# Fitting an antibody to ribosomal protein uS17

A lone tryptophan sits among the strands of this binding site, which also takes in a loop rich in polar side chains near the start of the chain. The target is uS17, a protein of the bacterial small ribosomal subunit, and the binder is an antibody Fv with heavy (HC) and light (LC) chains.

Target: MTDQIRTLQGRVVSDKMEKSMVVAIERVVKHPIYGKFIRRTTKLHVHDENNECGIGDVVEIRECRPLSKTKSWTLVRVVEKAIL

Starting design: VH: QVQLVQSGAEVKKPGSSVKVSCKASGGTLSSLIISWVRQAPGQGLEWMGWIYSLIDMENYAQKFQGRVIITADESSNTAYMELNSLKSEDTAVYYCAKLDYDTLSFFGGPVAHYLDIWGQGTMVTVSS VL: DIVLTQTPLSLPVSLGDQASISCRSSQSLLTSDGSSGLHWYLQKPGQSPKLLIYKASNRASGVPDRFSGSGSGTDFTLKISRVEAEDLGVYFCSQGIQWDSITFGAGTKLELK

The predicted pose of the binder on its target:
Amino acid sequence: MTDQIRTLQGRVVSDKMEKSMVVAIERVVKHPIYGKFIRRTTKLHVHDENNECGIGDVVEIRECRPLSKTKSWTLVRVVEKAIL
Amino acid sequence: QVQLVQSGAEVKKPGSSVKVSCKASGGTLSSLIISWVRQAPGQGLEWMGWIYSLIDMENYAQKFQGRVIITADESSNTAYMELNSLKSEDTAVYYCAKLDYDTLSFFGGPVAHYLDIWGQGTMVTVSS
Amino acid sequence: DIVLTQTPLSLPVSLGDQASISCRSSQSLLTSDGSSGLHWYLQKPGQSPKLLIYKASNRASGVPDRFSGSGSGTDFTLKISRVEAEDLGVYFCSQGIQWDSITFGAGTKLELK
């Protein structure tokens, strides 16, 4: 079995702090009662050591040892840069 | 080195509920995606749903939507599957299993995922 | 839902035989990285299923090299080059390409003649 880093993809929604960003994990789920599809979002605080990311970028992140009380995720790579 | 140990066999009456536990060791539950699969006697395998507690996300198979609740308790490193309104057709062995993948993405195209570590199974018998 | 059809449903063998099990999918199982999300599990009598092959051709940790998987898209094959007693049980193919639907084949029972 090949050992690989397990990653999660999300979209950057805030980059206002140095070496930090907020990444949103958006998914569509079926409402349990009405059957409609609804959007749900989880926001994670992510370490961006080189300040590579901007709002709208799609990124790969991984869980890491806590870097601070609120950051236990770090950037793996930018998957897609936003075009503004 | 992740291991999954499930609660013991249960005998239930129709109309009641069952809650099966799945305790993880050798890893932190919140970092795992725990899936539930059942197998009626002499039958094949049937996926029920999964939970990824780190991002508070659950998914359920359409067949079980509204009857199954999958939860996680991070303090005890244990996932739970509760099946309500039991019928005799719900008699089965219930498994928890760790779902594995390369990248978890809800964007774009399909990503391969599979069940790499399974619990020992919990027999639930529903009879009058 | 993606339907997986396994053939045969029962495969009697003698120890030392080569065995071959087919799995056909109602839809393509190709994934974004060019692999296929078709997996094989073995369930020995009285045991839970165990992952044998993932992404069509990759052996799980601890699986002997007499097991090999092949195929892509819709047609997949599991081969056992020399059946041993520990290989007896039920083999399931499974697809995992959609996050809200995992499905399994009906199973192939590998048993002694």

Nothing here is measured in a lab: every structure and every gain or loss comes from a prediction. Numbering is sequential along each chain, and residues labelled HC or LC belong to the antibody.

At the start, HC CDR-H3 runs along target R6 to G10, pairing backbone with backbone, while CDR-H2 meets target R27, T42, L44 and W73. Each design is built from the best design so far and compared with it.

1. What does HC D100E+D102A+L104G+F107Y do? In CDR-H3, D100 forms a salt bridge with target R6, D102 and L104 pair with the target backbone, and F107 rests on target Q9, G10 and V58. Result: a predicted loss, with no reliable pose. Glycine may loosen the paired stretch, but no substitution can be singled out.

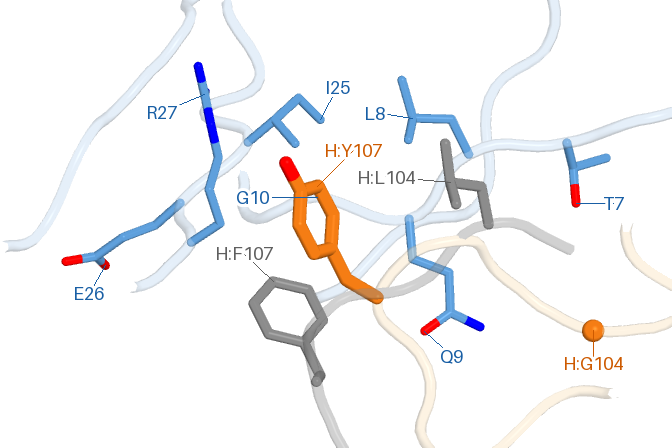
HC F107Y and L104G laid onto the earlier pose near target T7 to G10 and I25 to R27, with old side chains gray, new ones orange and target residues blue. Only one of the repeated predictions is pictured each time, with dashes for its possible hydrogen bonds; the text follows the consensus of the predictions, so the two can differ.

2. How does HC S105D fare? The serine lies against target Q9 and hydrogen-bonds to it. Result: the prediction shows a loss and leaves the pose uncertain. Aspartate adds charge and cannot donate a hydrogen bond as a hydroxyl does, and either could matter.

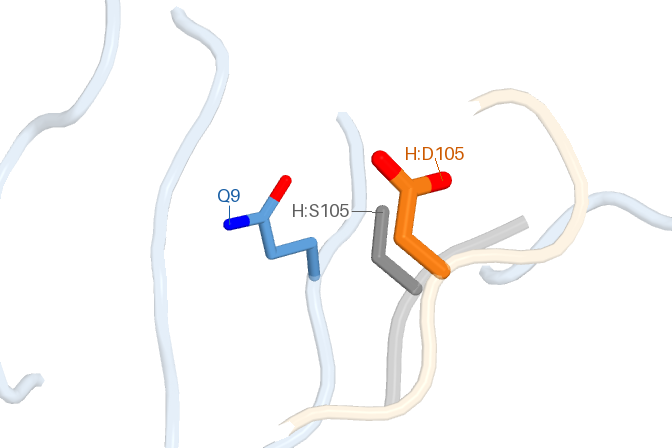
HC S105D beside target Q9.

3. What about HC D100E+L104F+S105I+F107A? These positions touch target R6, L8, Q9 and V58, among others. Result: a predicted loss, without a dependable pose. Added bulk at HC 104 and 105, the missing hydroxyl and the missing ring at HC 107 are all possible causes.

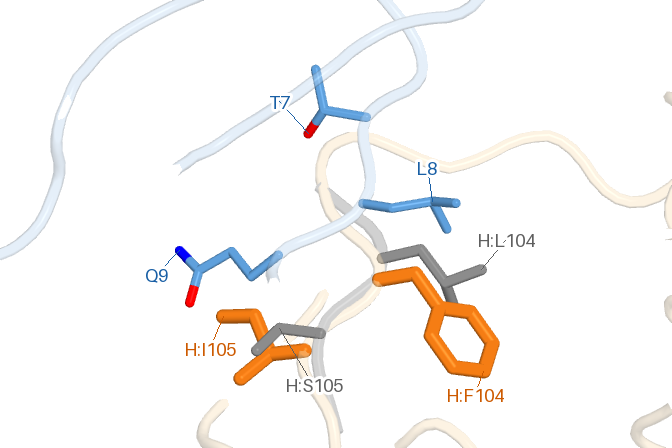
HC L104F and S105I with target T7, L8 and Q9.

4. What happens with HC Y52I+L54M+L104R+F107I? In CDR-H2, Y52 grazes target W73 and L54 leans on it, while L104 and F107 cover target L8 and V58 respectively. Result: another predicted loss, with the placement unresolved. Arginine seems a poor partner for nonpolar target L8, though its effect is not isolated.

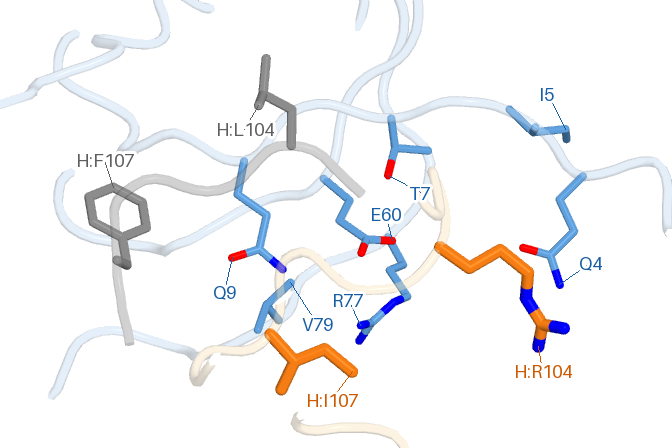
HC F107I and L104R laid onto the earlier pose, among target residues including T7, Q9 and E60.

5. What does HC L104T do alone? The leucine's backbone bonds to target T7 and Q9, and its side chain touches target L8. Result: a loss is predicted, and no trustworthy pose emerges. Threonine can make the same backbone bonds, so its side chain is the likely problem, perhaps by bringing a hydroxyl to a greasy contact.

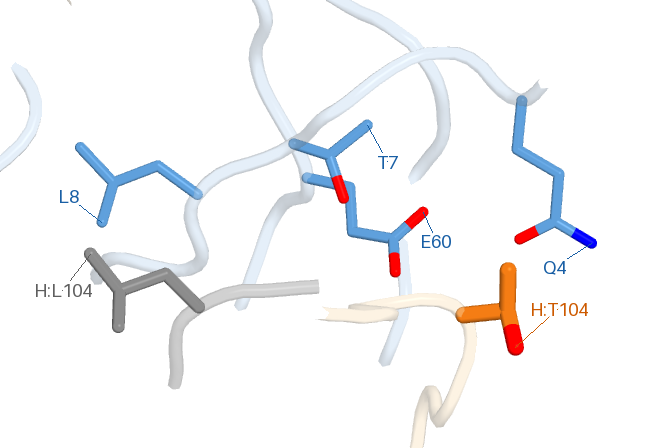
HC L104T laid onto the earlier pose near target Q4, T7, L8 and E60.

6. How about lengthening an acid with HC D102E? The aspartate pairs with target T7 through its backbone. Result: a predicted gain, making this the best design so far. The pairing stays and a further hydrogen bond to T7 appears, while HC F106 reaches target L8 and LC W99 meets target R27. The extra methylene may let the loop settle more closely.

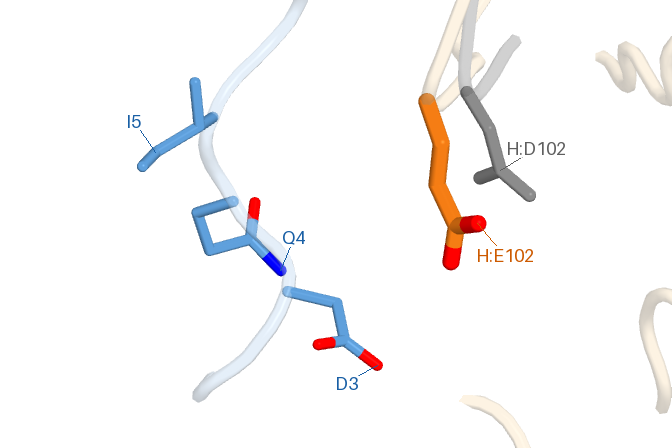
HC D102E near target D3, Q4 and I5.

7. What follows from HC Y101P+T103D+L104G+F107Y? Y101 lies against target R6, T103 hydrogen-bonds to target T7 and touches E60, and L104 and F107 cover target L8 to G10. Result: a large predicted loss, with no credible pose. Proline and glycine could disturb the backbone pairing, and aspartate could repel target E60, but these effects cannot be separated.

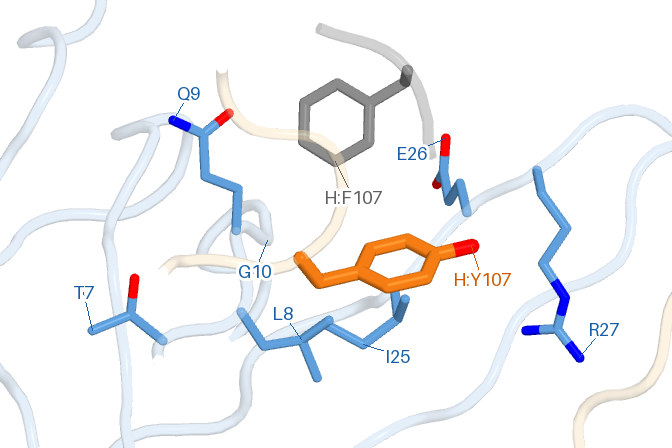
HC F107Y laid onto the earlier pose near target T7 to G10 and I25 to R27.

8. What does HC L54V + LC Q98Y bring? HC L54 now touches target E63 and W73, while LC Q98, in CDR-L3, has no lasting target contact. Result: the pair gives a predicted gain and is carried forward. Valine keeps W73 and leaves E63, HC I55 settles on target T42, and HC D116 reaches target M1. The tyrosine makes no steady contact. A smaller side chain may seat CDR-H2 better, though either substitution could be responsible.

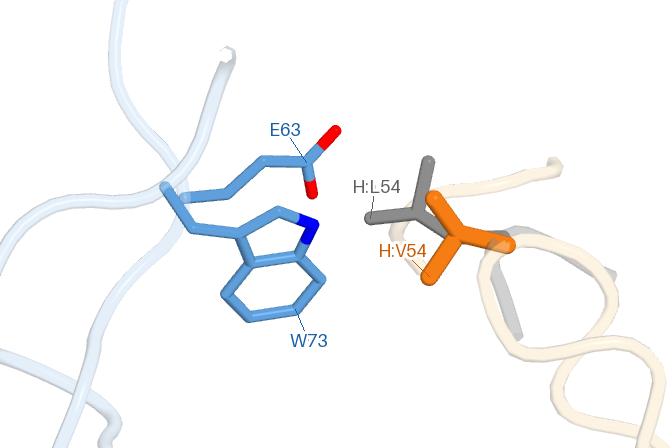
HC L54V with target E63 and W73.

9. Can HC T103N swap one polar residue for another? The threonine hydrogen-bonds to target T7 and nestles against Q9 and E60. Result: the predicted loss is large, and the pose becomes unreliable. Polarity alone seems insufficient here; threonine's branched shape, which suits an extended backbone, may matter too.

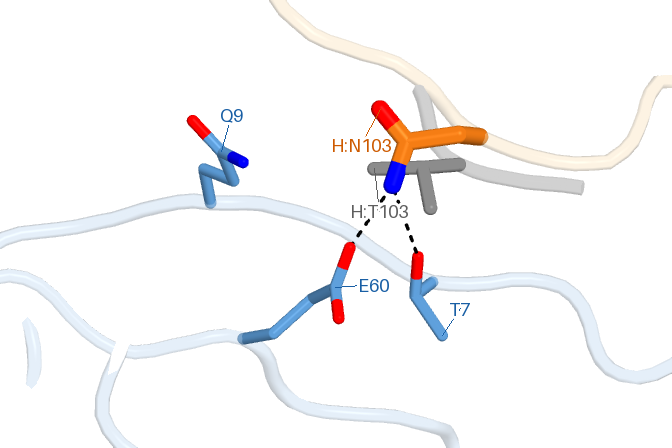
HC T103N among target T7, Q9 and E60.

10. Does HC G109S matter? This CDR-H3 glycine makes no consistent contact with the target. Result: essentially no predicted change, so it is not kept here. Serine also stays clear of the target, which may explain the tolerance. Elsewhere, HC I55 trades packing on target T42 for L8, and HC D116 leaves target M1.

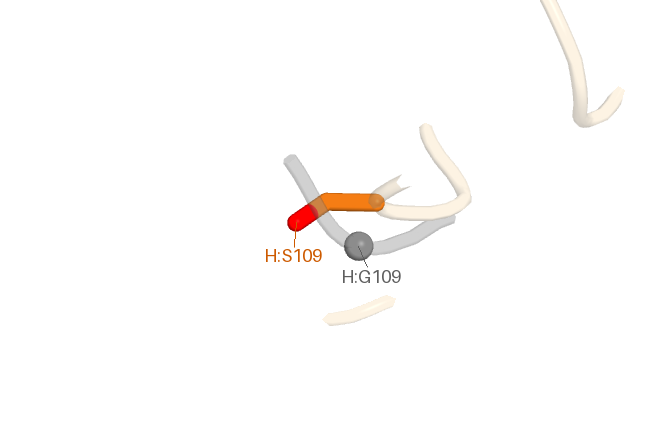
HC G109S, with no target residue close enough to draw.

11. What is the effect of HC F106Q? The phenylalanine lies across target L8, I25 and R27. Result: a large loss in the prediction, with no settled pose. Those leucine and isoleucine side chains and the arginine's stalk offer a nonpolar surface, which a flexible amide probably covers poorly.

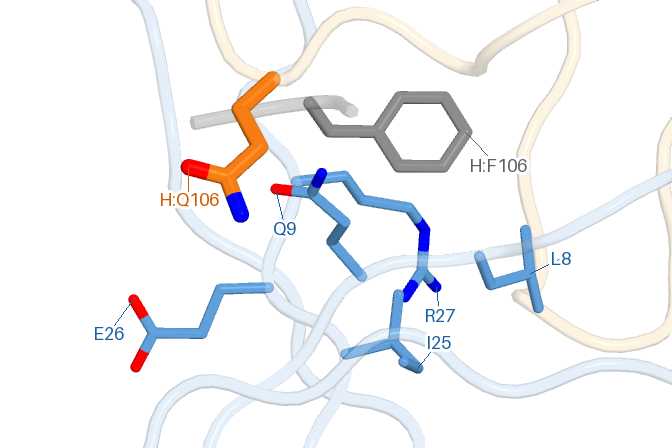
HC F106Q with target L8, Q9 and I25 to R27.

12. How does HC D100E+L104V+G109S+V111N fare? D100 forms the salt bridge to target R6, L104 pairs with target T7 and Q9 and touches L8, and G109 and V111 have no steady contacts. Result: a predicted gain, and all four substitutions enter the best design so far. Glutamate keeps the salt bridge and adds a hydrogen bond to target Q4, while valine preserves leucine's contacts. The other two stay off the target. HC F106 leaves target L8, HC D116 leaves M1, and LC W99 leaves R27. Glutamate's reach and valine's liking for strands may help, but the credit belongs to the set.

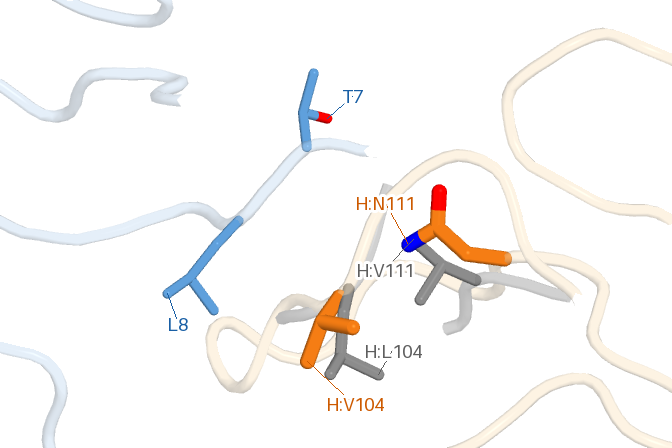
HC L104V and V111N, with target T7 and L8.

13. What about HC D56Q+F107Y? D56, in CDR-H2, only brushes target T42, while F107 now spans target Q9, G10, R11 and V58. Result: the prediction is a loss. Glutamine skims target R27 and T42, and tyrosine keeps Q9 and G10 but gives up R11 and V58. The added hydroxyl may displace the ring, although the glutamine could contribute.

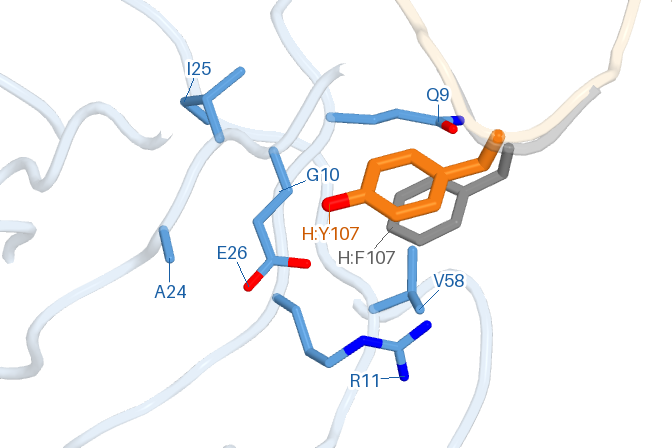
HC F107Y among target residues including Q9, G10, R11 and V58.

14. What does HC E102A do? The glutamate now rests on target Q4, besides its backbone bonding with target T7. Result: a large predicted loss. The T7 bonds survive, but the Q4 contact goes, as does the hydrogen bond from HC S31 to target E63. The side chain apparently contributes something beyond backbone pairing.

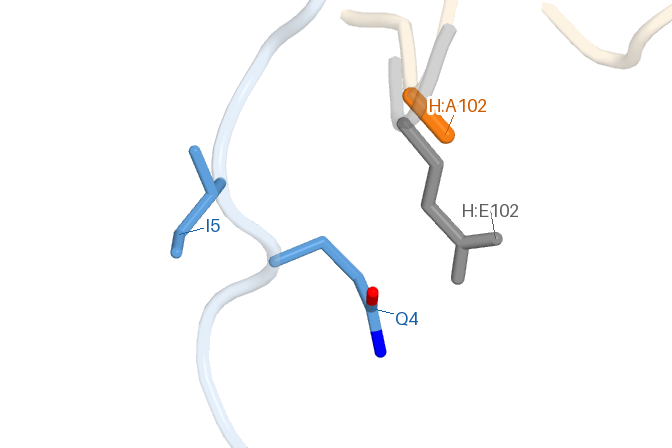
HC E102A beside target Q4 and I5.

15. What comes of HC Y101D? The tyrosine lies against target R6, and a backbone hydrogen bond links it to target Q4. Result: the predicted loss is large. The Q4 bond disappears, yet aspartate forms a salt bridge with R6, HC S31, I33 and Y52 gain contacts with that arginine, and HC K98's positive charge is no longer close to it. The contacts do not readily explain the loss; a ring may simply suit R6 better than another acid.

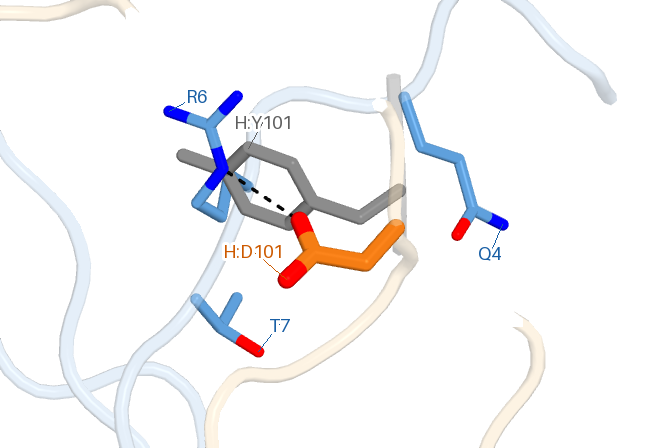
HC Y101D with target Q4, R6 and T7.

16. How does HC E102Y compare? Again the starting point is glutamate, touching target Q4 and bonded to T7. Result: a predicted loss. Tyrosine keeps the T7 bonds but lies on target I5 instead of Q4, while HC Y52 meets target L8 and LC W99 meets R27. Since aspartate, alanine and tyrosine all trail glutamate, length and charge together may be what counts.

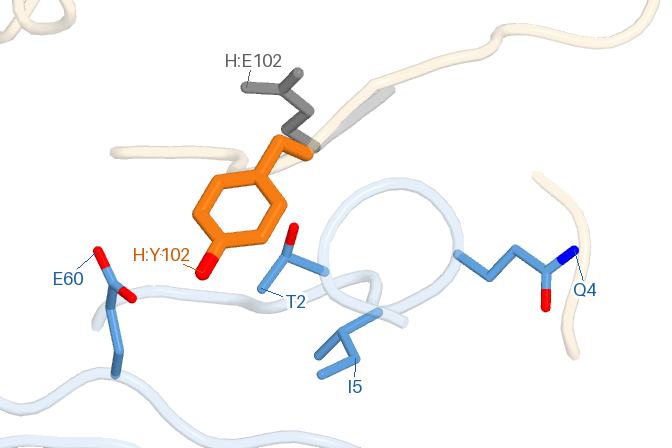
HC E102Y near target T2, Q4, I5 and E60.

The overall best is design 12, carrying HC L54V+D100E+D102E+L104V+G109S+V111N and LC Q98Y. It shows a large predicted gain over the start, with moderate confidence in the modelled interface.

Final design: VH: QVQLVQSGAEVKKPGSSVKVSCKASGGTLSSLIISWVRQAPGQGLEWMGWIYSVIDMENYAQKFQGRVIITADESSNTAYMELNSLKSEDTAVYYCAKLEYETVSFFGSPNAHYLDIWGQGTMVTVSS VL: DIVLTQTPLSLPVSLGDQASISCRSSQSLLTSDGSSGLHWYLQKPGQSPKLLIYKASNRASGVPDRFSGSGSGTDFTLKISRVEAEDLGVYFCSQGIYWDSITFGAGTKLELK

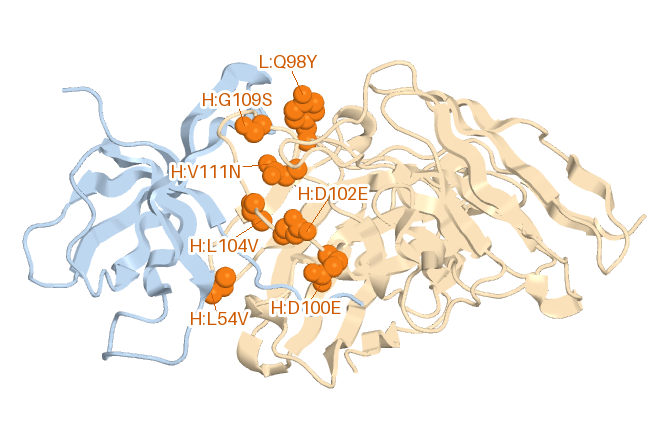
The final complex, with the target pale blue, the antibody pale orange and side chains that differ from the start as orange spheres.

## What this target wants

The predictions favor a CDR-H3 that pairs with the backbone of target T7 and Q9 and has closely matched side chains. Toward target Q4 and R6, that means glutamate at HC 102, tyrosine at HC 101 and an acid at HC 100. Along target T7 to Q9, it means small hydroxyl residues at HC T103 and S105, with leucine or valine between them against target L8.

Phenylalanine is favored at HC 106, over target I25 and R27, and less certainly at HC 107, over target G10 and V58. In CDR-H2, nonpolar HC V54 and I55 cover target W73 and L44 in the model.

The predictions argue against polar replacements at HC 104 and 106, aspartate at HC 101 or 105, and alanine or tyrosine at HC 102. Even a mild-looking swap such as HC T103N is predicted to be costly, and a new salt bridge is no guarantee of a gain.